# Designing a minibinder against peptide deformylase

Our starting design is a 91-residue minibinder modelled against bacterial peptide deformylase, the enzyme that removes the formyl group from newly made proteins.

Target sequence: MAVRAIVVYPHPVLTTPTREVETVDDDLRALVDDMIETMRAERGVGLAANQVGQSVRLMVVDVSAGEDPEALTVLVNPRVVETSGRQNGEEGCLSFPGIFENITRPQRVVVEATRLDGQSVRVEGEDFFARALLHEIDHLDGIVFLQRMSPLKRRLVQRQIRRLEQAGQWPESVMPDATASTEG

Starting design: GDDDDLDEEIEERLVRILEEFLRTGREEILNKVVNRLRKYNPNPQYEYAAKYLAKKAGKDPRKAAKRMARVLIRFFGPILSRKQLLAVLRQ

Computed backbone of the complex, before any changes:
Amino acid sequence: MAVRAIVVYPHPVLTTPTREVETVDDDLRALVDDMIETMRAERGVGLAANQVGQSVRLMVVDVSAGEDPEALTVLVNPRVVETSGRQNGEEGCLSFPGIFENITRPQRVVVEATRLDGQSVRVEGEDFFARALLHEIDHLDGIVFLQRMSPLKRRLVQRQIRRLEQAGQWPESVMPDATASTEG
Amino acid sequence: GDDDDLDEEIEERLVRILEEFLRTGREEILNKVVNRLRKYNPNPQYEYAAKYLAKKAGKDPRKAAKRMARVLIRFFGPILSRKQLLAVLRQ
């Protein structure tokens, strides 16, 4: 069980659709454990596998921020089967540190997926849970929340990121583990 | 150490405020804390998570208040000094 580095925009793994999982095996379960630990360490409420460099259709969501074990949701091969309503609210993303923007989402979503025990599940979310589910499913489809912004806001945010990067204030790959040493 | 003891004091104060919110249903109690915290960090996840936990309070508002307090301290403890956190909790 280990904290994994978060991949930040504009790395291409974030804009490439993930591969579906063929089999729920012990390697996938180990990745889930790492993703949960990473989400907790980064103080996030959701994480998609491609955000840790693993291009597989796997996500975790915990809208309780770790305070309610029943809120932890682990979904394999999720797909949206129904949406209704609208909500507007701020979103942030671990792959866009320091960027917060209003994003319009459906108020309600129904997701079909596979659980880690291999059984099918149907998850219904409303309000914040719906927002979190849709945000992470977007990641798995290769869609970053920048693409959900208006064209003007998207361009302004992209310019902001370029300025931060040029000033050395946009993160490079950060590996918060013991293997940060270089090879020579 | 001293920081651990001070964190417990801050947490208990926040628990009492949040428990009052949960027992009375007075949204302005929670909103006052959240609005003060927003001045330091615009991240909405702490507000969303706290509101989720409030809805799940059920028959144990003190337990829910403790969970909400831990969320808020986790999000702001690394960022805010003890003095700033105490200011957030004042009337």

All structures and binding effects here are computed estimates, which only experiments could confirm.

The binder sits on the target mainly through helices 3 and 4. P42, N43 and P44, at the entrance to helix 3, lie against target F100. Further along, Y48 reaches target E90 and F128, Y52 rests on target V63, S64 and A71, and K55 pairs with target D127. From helix 4, R67, R70, V71 and R74 gather around target E67. Residues not labelled as the target's belong to the binder.

## 1. P44->L and A49->K

Consider P44->L with A49->K. Relative to the starting design, predicted affinity is greatly lowered.

Originally, P44 rests on target E90 and F100, while A49 just grazes target V63, S64, A65 and F128. The mutant cannot be placed reliably on the target. A long, charged lysine may not fit where alanine sits, though either substitution could be responsible.

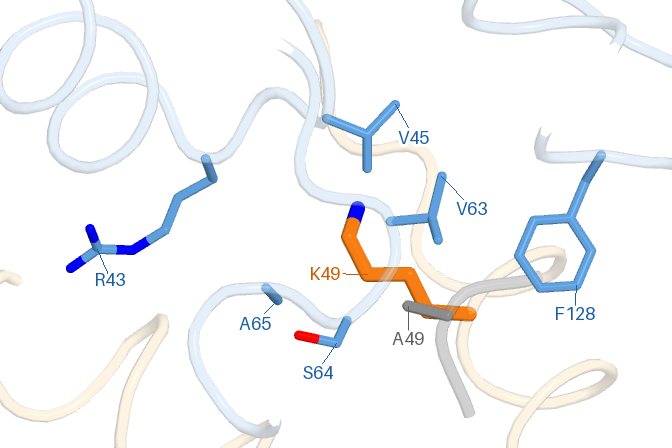
A49->K near target V63, S64, A65 and F128, with the old side chain gray, the new one orange and target residues blue. Dashes in these pictures mark polar contacts in a single prediction; a bond that most other predictions lack is treated as absent in the text.

## 2. A49->G, Y52->F, R67->L and R74->S

The variant with A49->G, Y52->F, R67->L and R74->S is predicted to bind far more weakly than the running best, still the starting design.

No dependable bound arrangement emerges. Phenylalanine lacks the hydroxyl with which Y52 bonds to target D68, two arginines engaging target E67 disappear, and glycine may loosen helix 3. We cannot separate these costs.

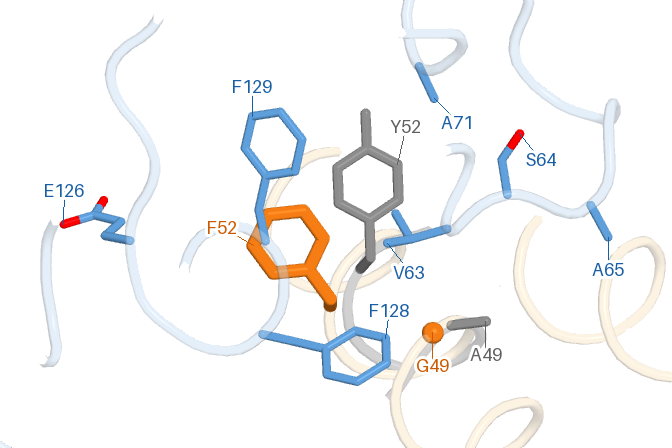
Y52->F and A49->G near target V63, S64, A71 and F128.

## 3. P44->I and Y48->N

Pairing P44->I with Y48->N seems to hurt predicted binding.

I44 keeps contact with target E90 but loses target F100. N48 still touches target F128 but lacks tyrosine's hydrogen bond to the target E90 backbone, perhaps because asparagine is too short.

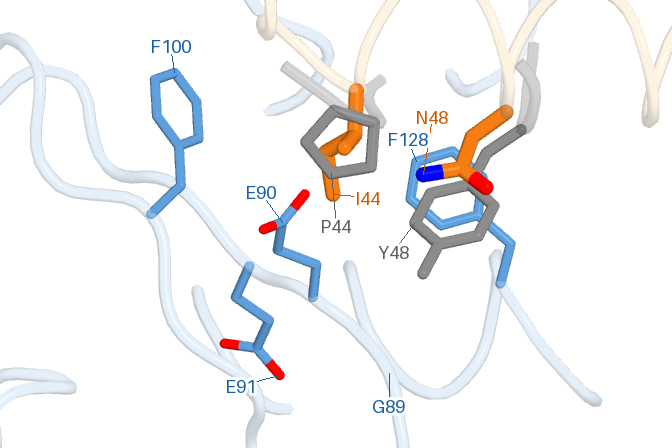
P44->I and Y48->N near target E90, F100 and F128.

## 4. Y48->Q and A49->S

Introducing Y48->Q and A49->S raises predicted affinity, and this mutant becomes the running best.

Glutamine, one carbon longer than asparagine, preserves both the hydrogen bond to the target E90 backbone and the packing against target F128. Serine stays small while adding a hydrogen bond to the backbone of target V63. That bond is a plausible source of the gain, although neither substitution is tested alone.

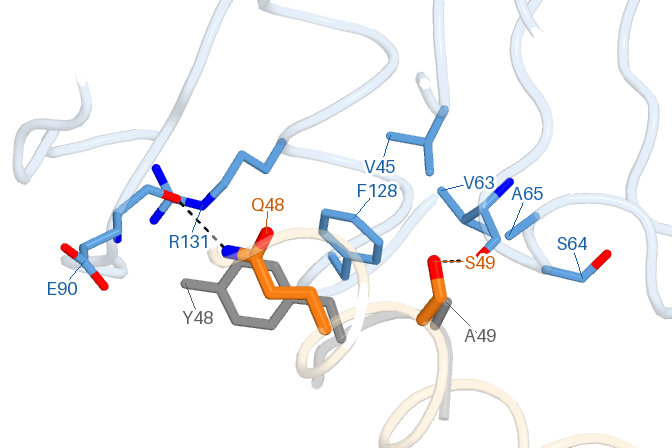
A49->S and Y48->Q near target V63, E90 and F128.

## 5. N43->D

Consider N43->D. Relative to the running best, computed affinity is essentially neither raised nor lowered, so N43 stays.

Both side chains lie against target F100, suggesting that their shared shape matters more here than charge.

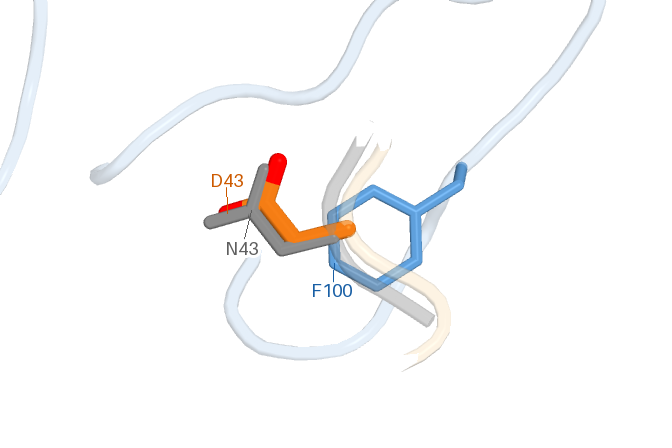
N43->D beside target F100.

## 6. R74->K

The R74->K variant is predicted to bind much like the running best, and is not adopted.

Lysine retains the positive charge, the salt bridge to target E67 and the hydrogen bonds to target R43 and A65. Elsewhere, L53 loses contact with target E67, at no apparent cost.

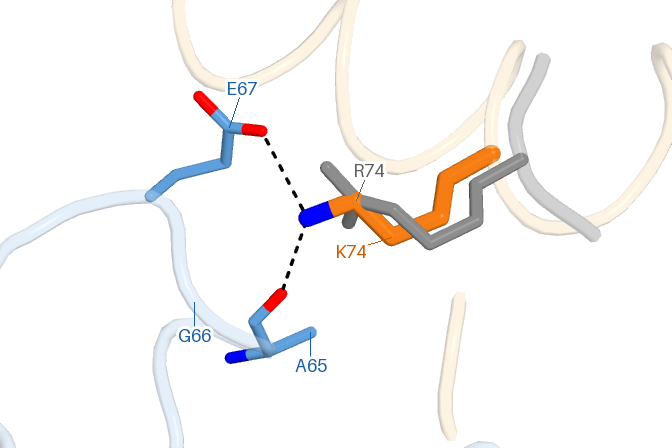
R74->K beside target A65, G66 and E67.

## 7. F75->I

F75->I seems to hurt modelled binding severely.

Both residues touch target R43, and elsewhere R67 loses contact with target D68. These contacts hardly explain so large a drop. Possibly branched isoleucine is a poor replacement for a flat ring against arginine.

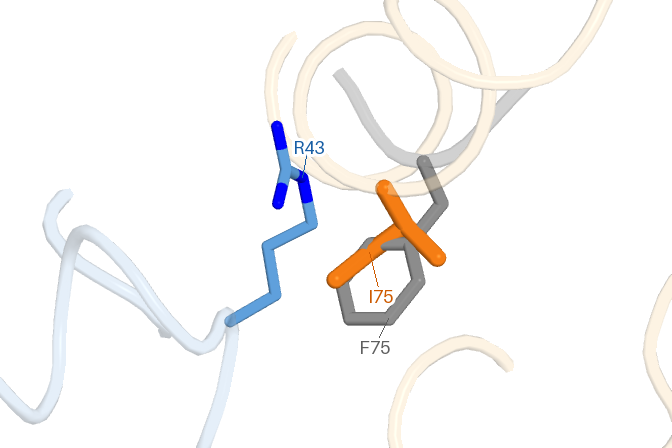
F75->I beside target R43.

## 8. R16->E, K32->R, K51->R and R74->K

Introducing R16->E, K32->R, K51->R and R74->K raises computed affinity, and all four join the running best.

Positions 16, 32 and 51 have no persistent target contact before or after. K74 keeps its links to target A65 and E67 but loses the backbone hydrogen bond to target R43. R67 gains a salt bridge with target D68, while L53 leaves target E67. Since R74->K alone is neutral, the other substitutions probably contribute indirectly.

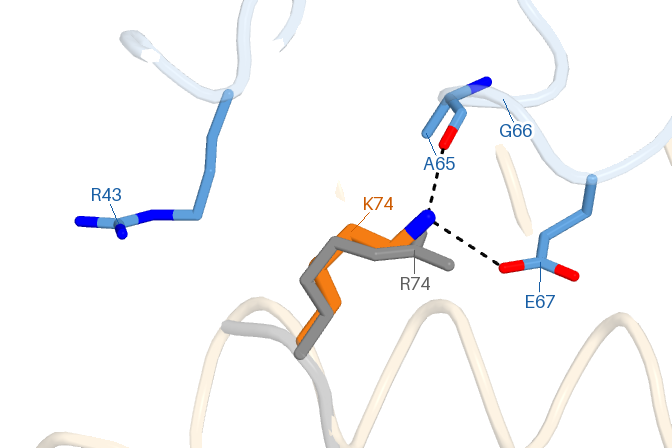
R74->K near target R43, A65 and E67.

## 9. L53->H and V71->F

Consider L53->H with V71->F. Predicted affinity falls below that of the running best.

H53 adds a hydrogen bond to the target S64 backbone and contact with target E67, while F71 keeps valine's partners, target A65 and E67. Other contacts appear too, including two with target D68. However, Q48 and R67 lose their hydrogen bonds to the backbones of target E90 and E67, respectively. The rings may shift the interface unfavorably.

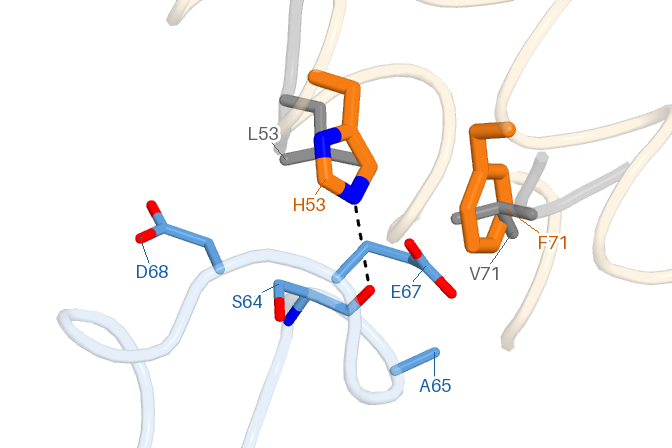
V71->F and L53->H near target S64, A65, E67 and D68.

## 10. P44->I

The P44->I variant is a weaker predicted binder than the running best.

As in mutant 3, isoleucine touches target E90 but misses target F100. V71 also loses target A65, although Q45 gains a hydrogen bond to the target R43 backbone. Proline's compact ring probably suits both this surface and the start of helix 3.

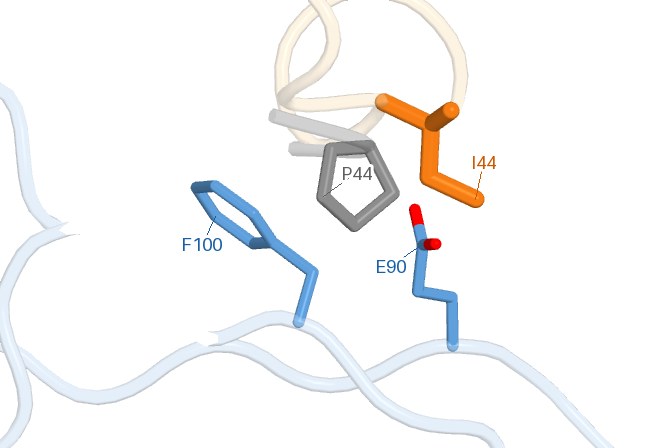
P44->I near target E90 and F100.

## 11. L53->H

On its own, L53->H seems to hurt computed binding.

Histidine retains leucine's contact with target S64 and adds target E67, so lost contacts do not explain the result. Partly burying a polar ring may cost more than the extra contact returns.

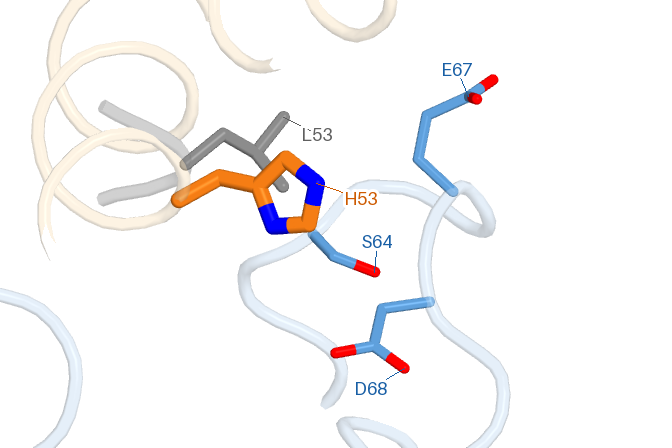
L53->H near target S64, E67 and D68.

## 12. Q48->M, Y52->W, K74->N and F75->Q

Introducing Q48->M, Y52->W, K74->N and F75->Q lowers expected affinity.

M48 keeps target F128 but cannot donate the hydrogen bond to target E90. N74 trades its links to target A65 and E67 for a backbone hydrogen bond to target R43, which Q75 only brushes. W52 adds contact with target A71, but the losses apparently outweigh such gains, and no single substitution can be blamed.

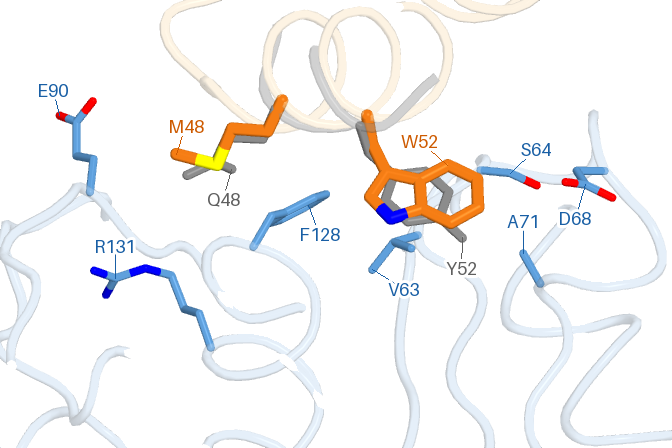
Y52->W and Q48->M near target V63, A71, E90 and F128.

## 13. F76->N

Consider F76->N. Predicted affinity rises above the running best, and the substitution is carried forward.

Neither residue makes lasting target contact. Elsewhere, L53 gains target E67 and F75 gains target A65, while R67 loses its salt bridge with target D68. The benefit looks indirect, perhaps arising from a change in how helix 4 settles.

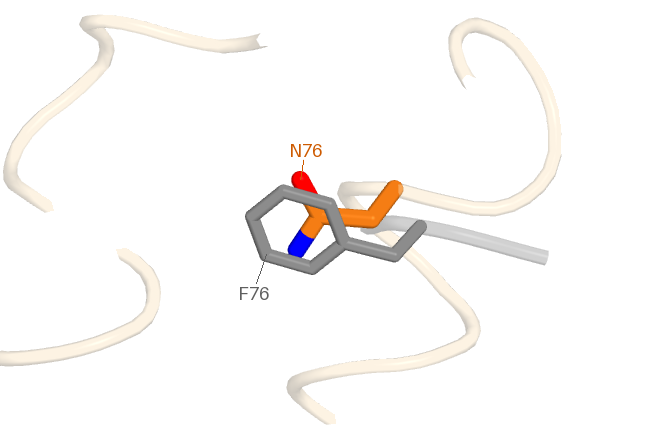
F76->N, with no target residue close enough to draw.

## 14. P42->M

The P42->M variant is predicted to be a far weaker binder than the running best.

Proline rests against target F100, whereas methionine finds no stable partner. Proline rings pack well on aromatic faces and restrict the backbone, so the loop may lose both a contact and its shape.

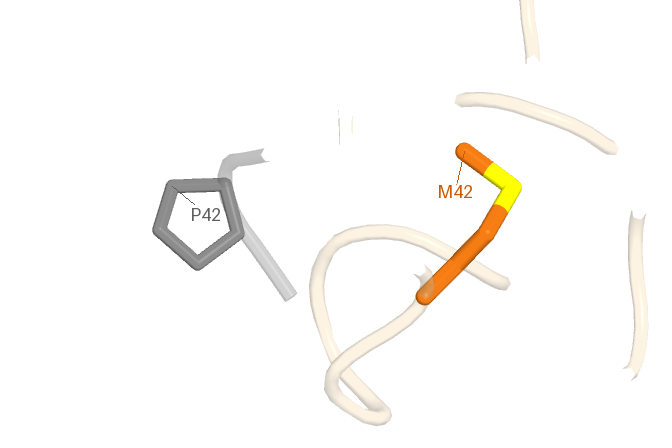
P42->M, with the old binder laid onto the new pose and no target residue close enough to draw.

## 15. Q45->R

Q45->R seems not to matter for predicted binding, so Q45 remains.

Both residues lean on target V45, presumably through their carbon chains, and the added charge forms no salt bridge. Y52 loses contact with target A71 without evident penalty.

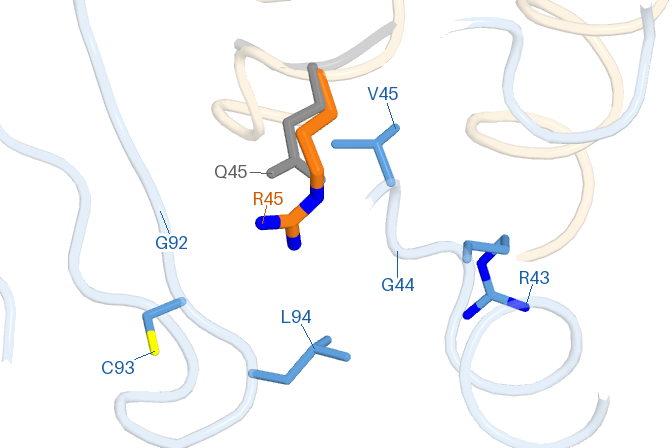
Q45->R near target R43, G44 and V45.

## 16. R38->Y, N43->I, Y52->L and R67->Y

Introducing R38->Y, N43->I, Y52->L and R67->Y sharply lowers modelled affinity.

In the running best, R38 forms a salt bridge with target E90, N43 touches target F100, Y52 covers target V63, S64 and A71, and R67 engages target E67 and D68. The mutant has no trustworthy placement. Removing two positive charges beside acidic partners may contribute, as may losing the ring at position 52.

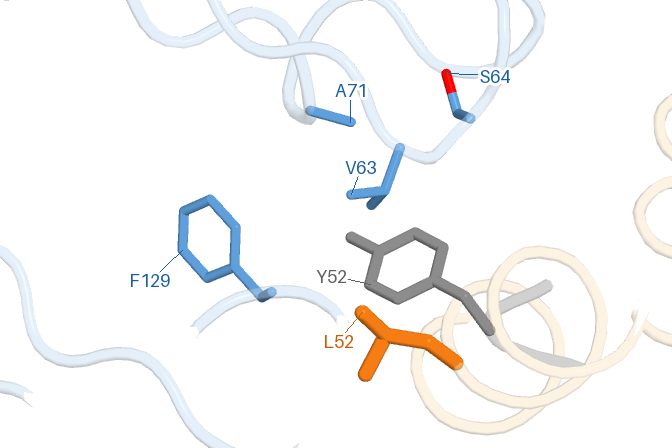
Y52->L near target V63, S64, A71 and F129.

## 17. K55->R

Consider K55->R. Predicted affinity stays about level with the running best, and K55 is retained.

Either residue forms the salt bridge with target D127, suggesting that either positive side chain serves.

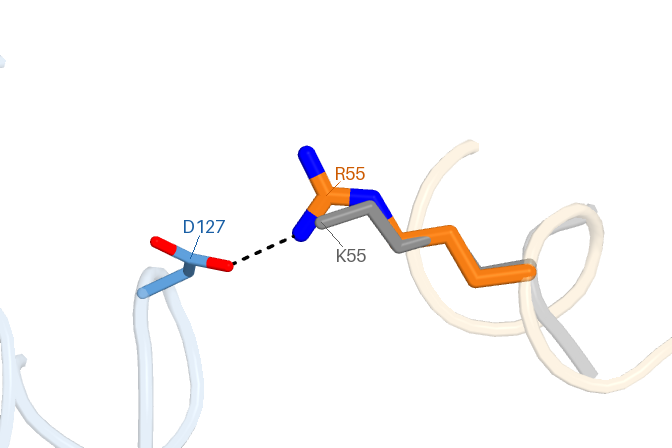
K55->R beside target D127.

## What this target wants from a binder

The best design overall is mutant 13, predicted to bind far better than the start, with a confidently modelled interface. It carries R16->E, K32->R, Y48->Q, A49->S, K51->R, R74->K and F76->N.

Final design: GDDDDLDEEIEERLVEILEEFLRTGREEILNRVVNRLRKYNPNPQYEQSARYLAKKAGKDPRKAAKRMARVLIKFNGPILSRKQLLAVLRQ

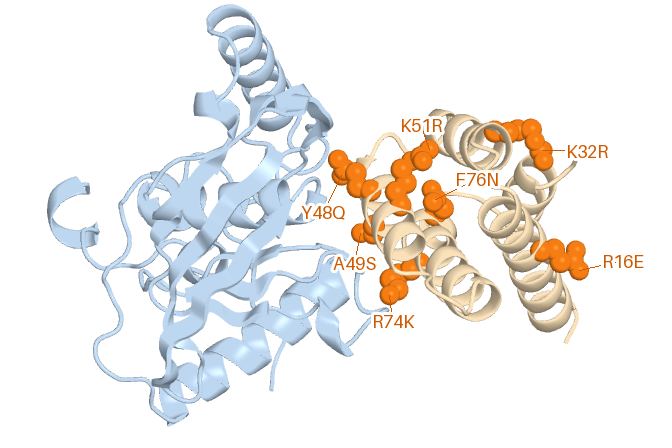
The final complex, with the target pale blue, the binder pale orange and side chains that differ from the start as orange spheres.

Against target F100, the predictions favor prolines at binder positions 42 and 44. Along helix 3, they favor glutamine at 48 together with a small serine at 49, both hydrogen bonding to the target backbone, and leucine over histidine at 53. Y52 supplies packing, though it is never changed alone.

The favored designs meet the target's acidic residues with positive charge: R38 at target E90, lysine or arginine at 55 for target D127, and R67, R70 and lysine or arginine at 74 around target E67. Phenylalanine is preferred at 75, against target R43, while neighboring position 76 does better as asparagine. Position 43 tolerates aspartate, and 45 tolerates arginine.

The predictions argue against replacing either proline or the F75 ring. Less directly, the combined mutants warn against a long side chain at 49 and against stripping positive charge from around target E67. Extra contacts alone do not ensure better predicted binding.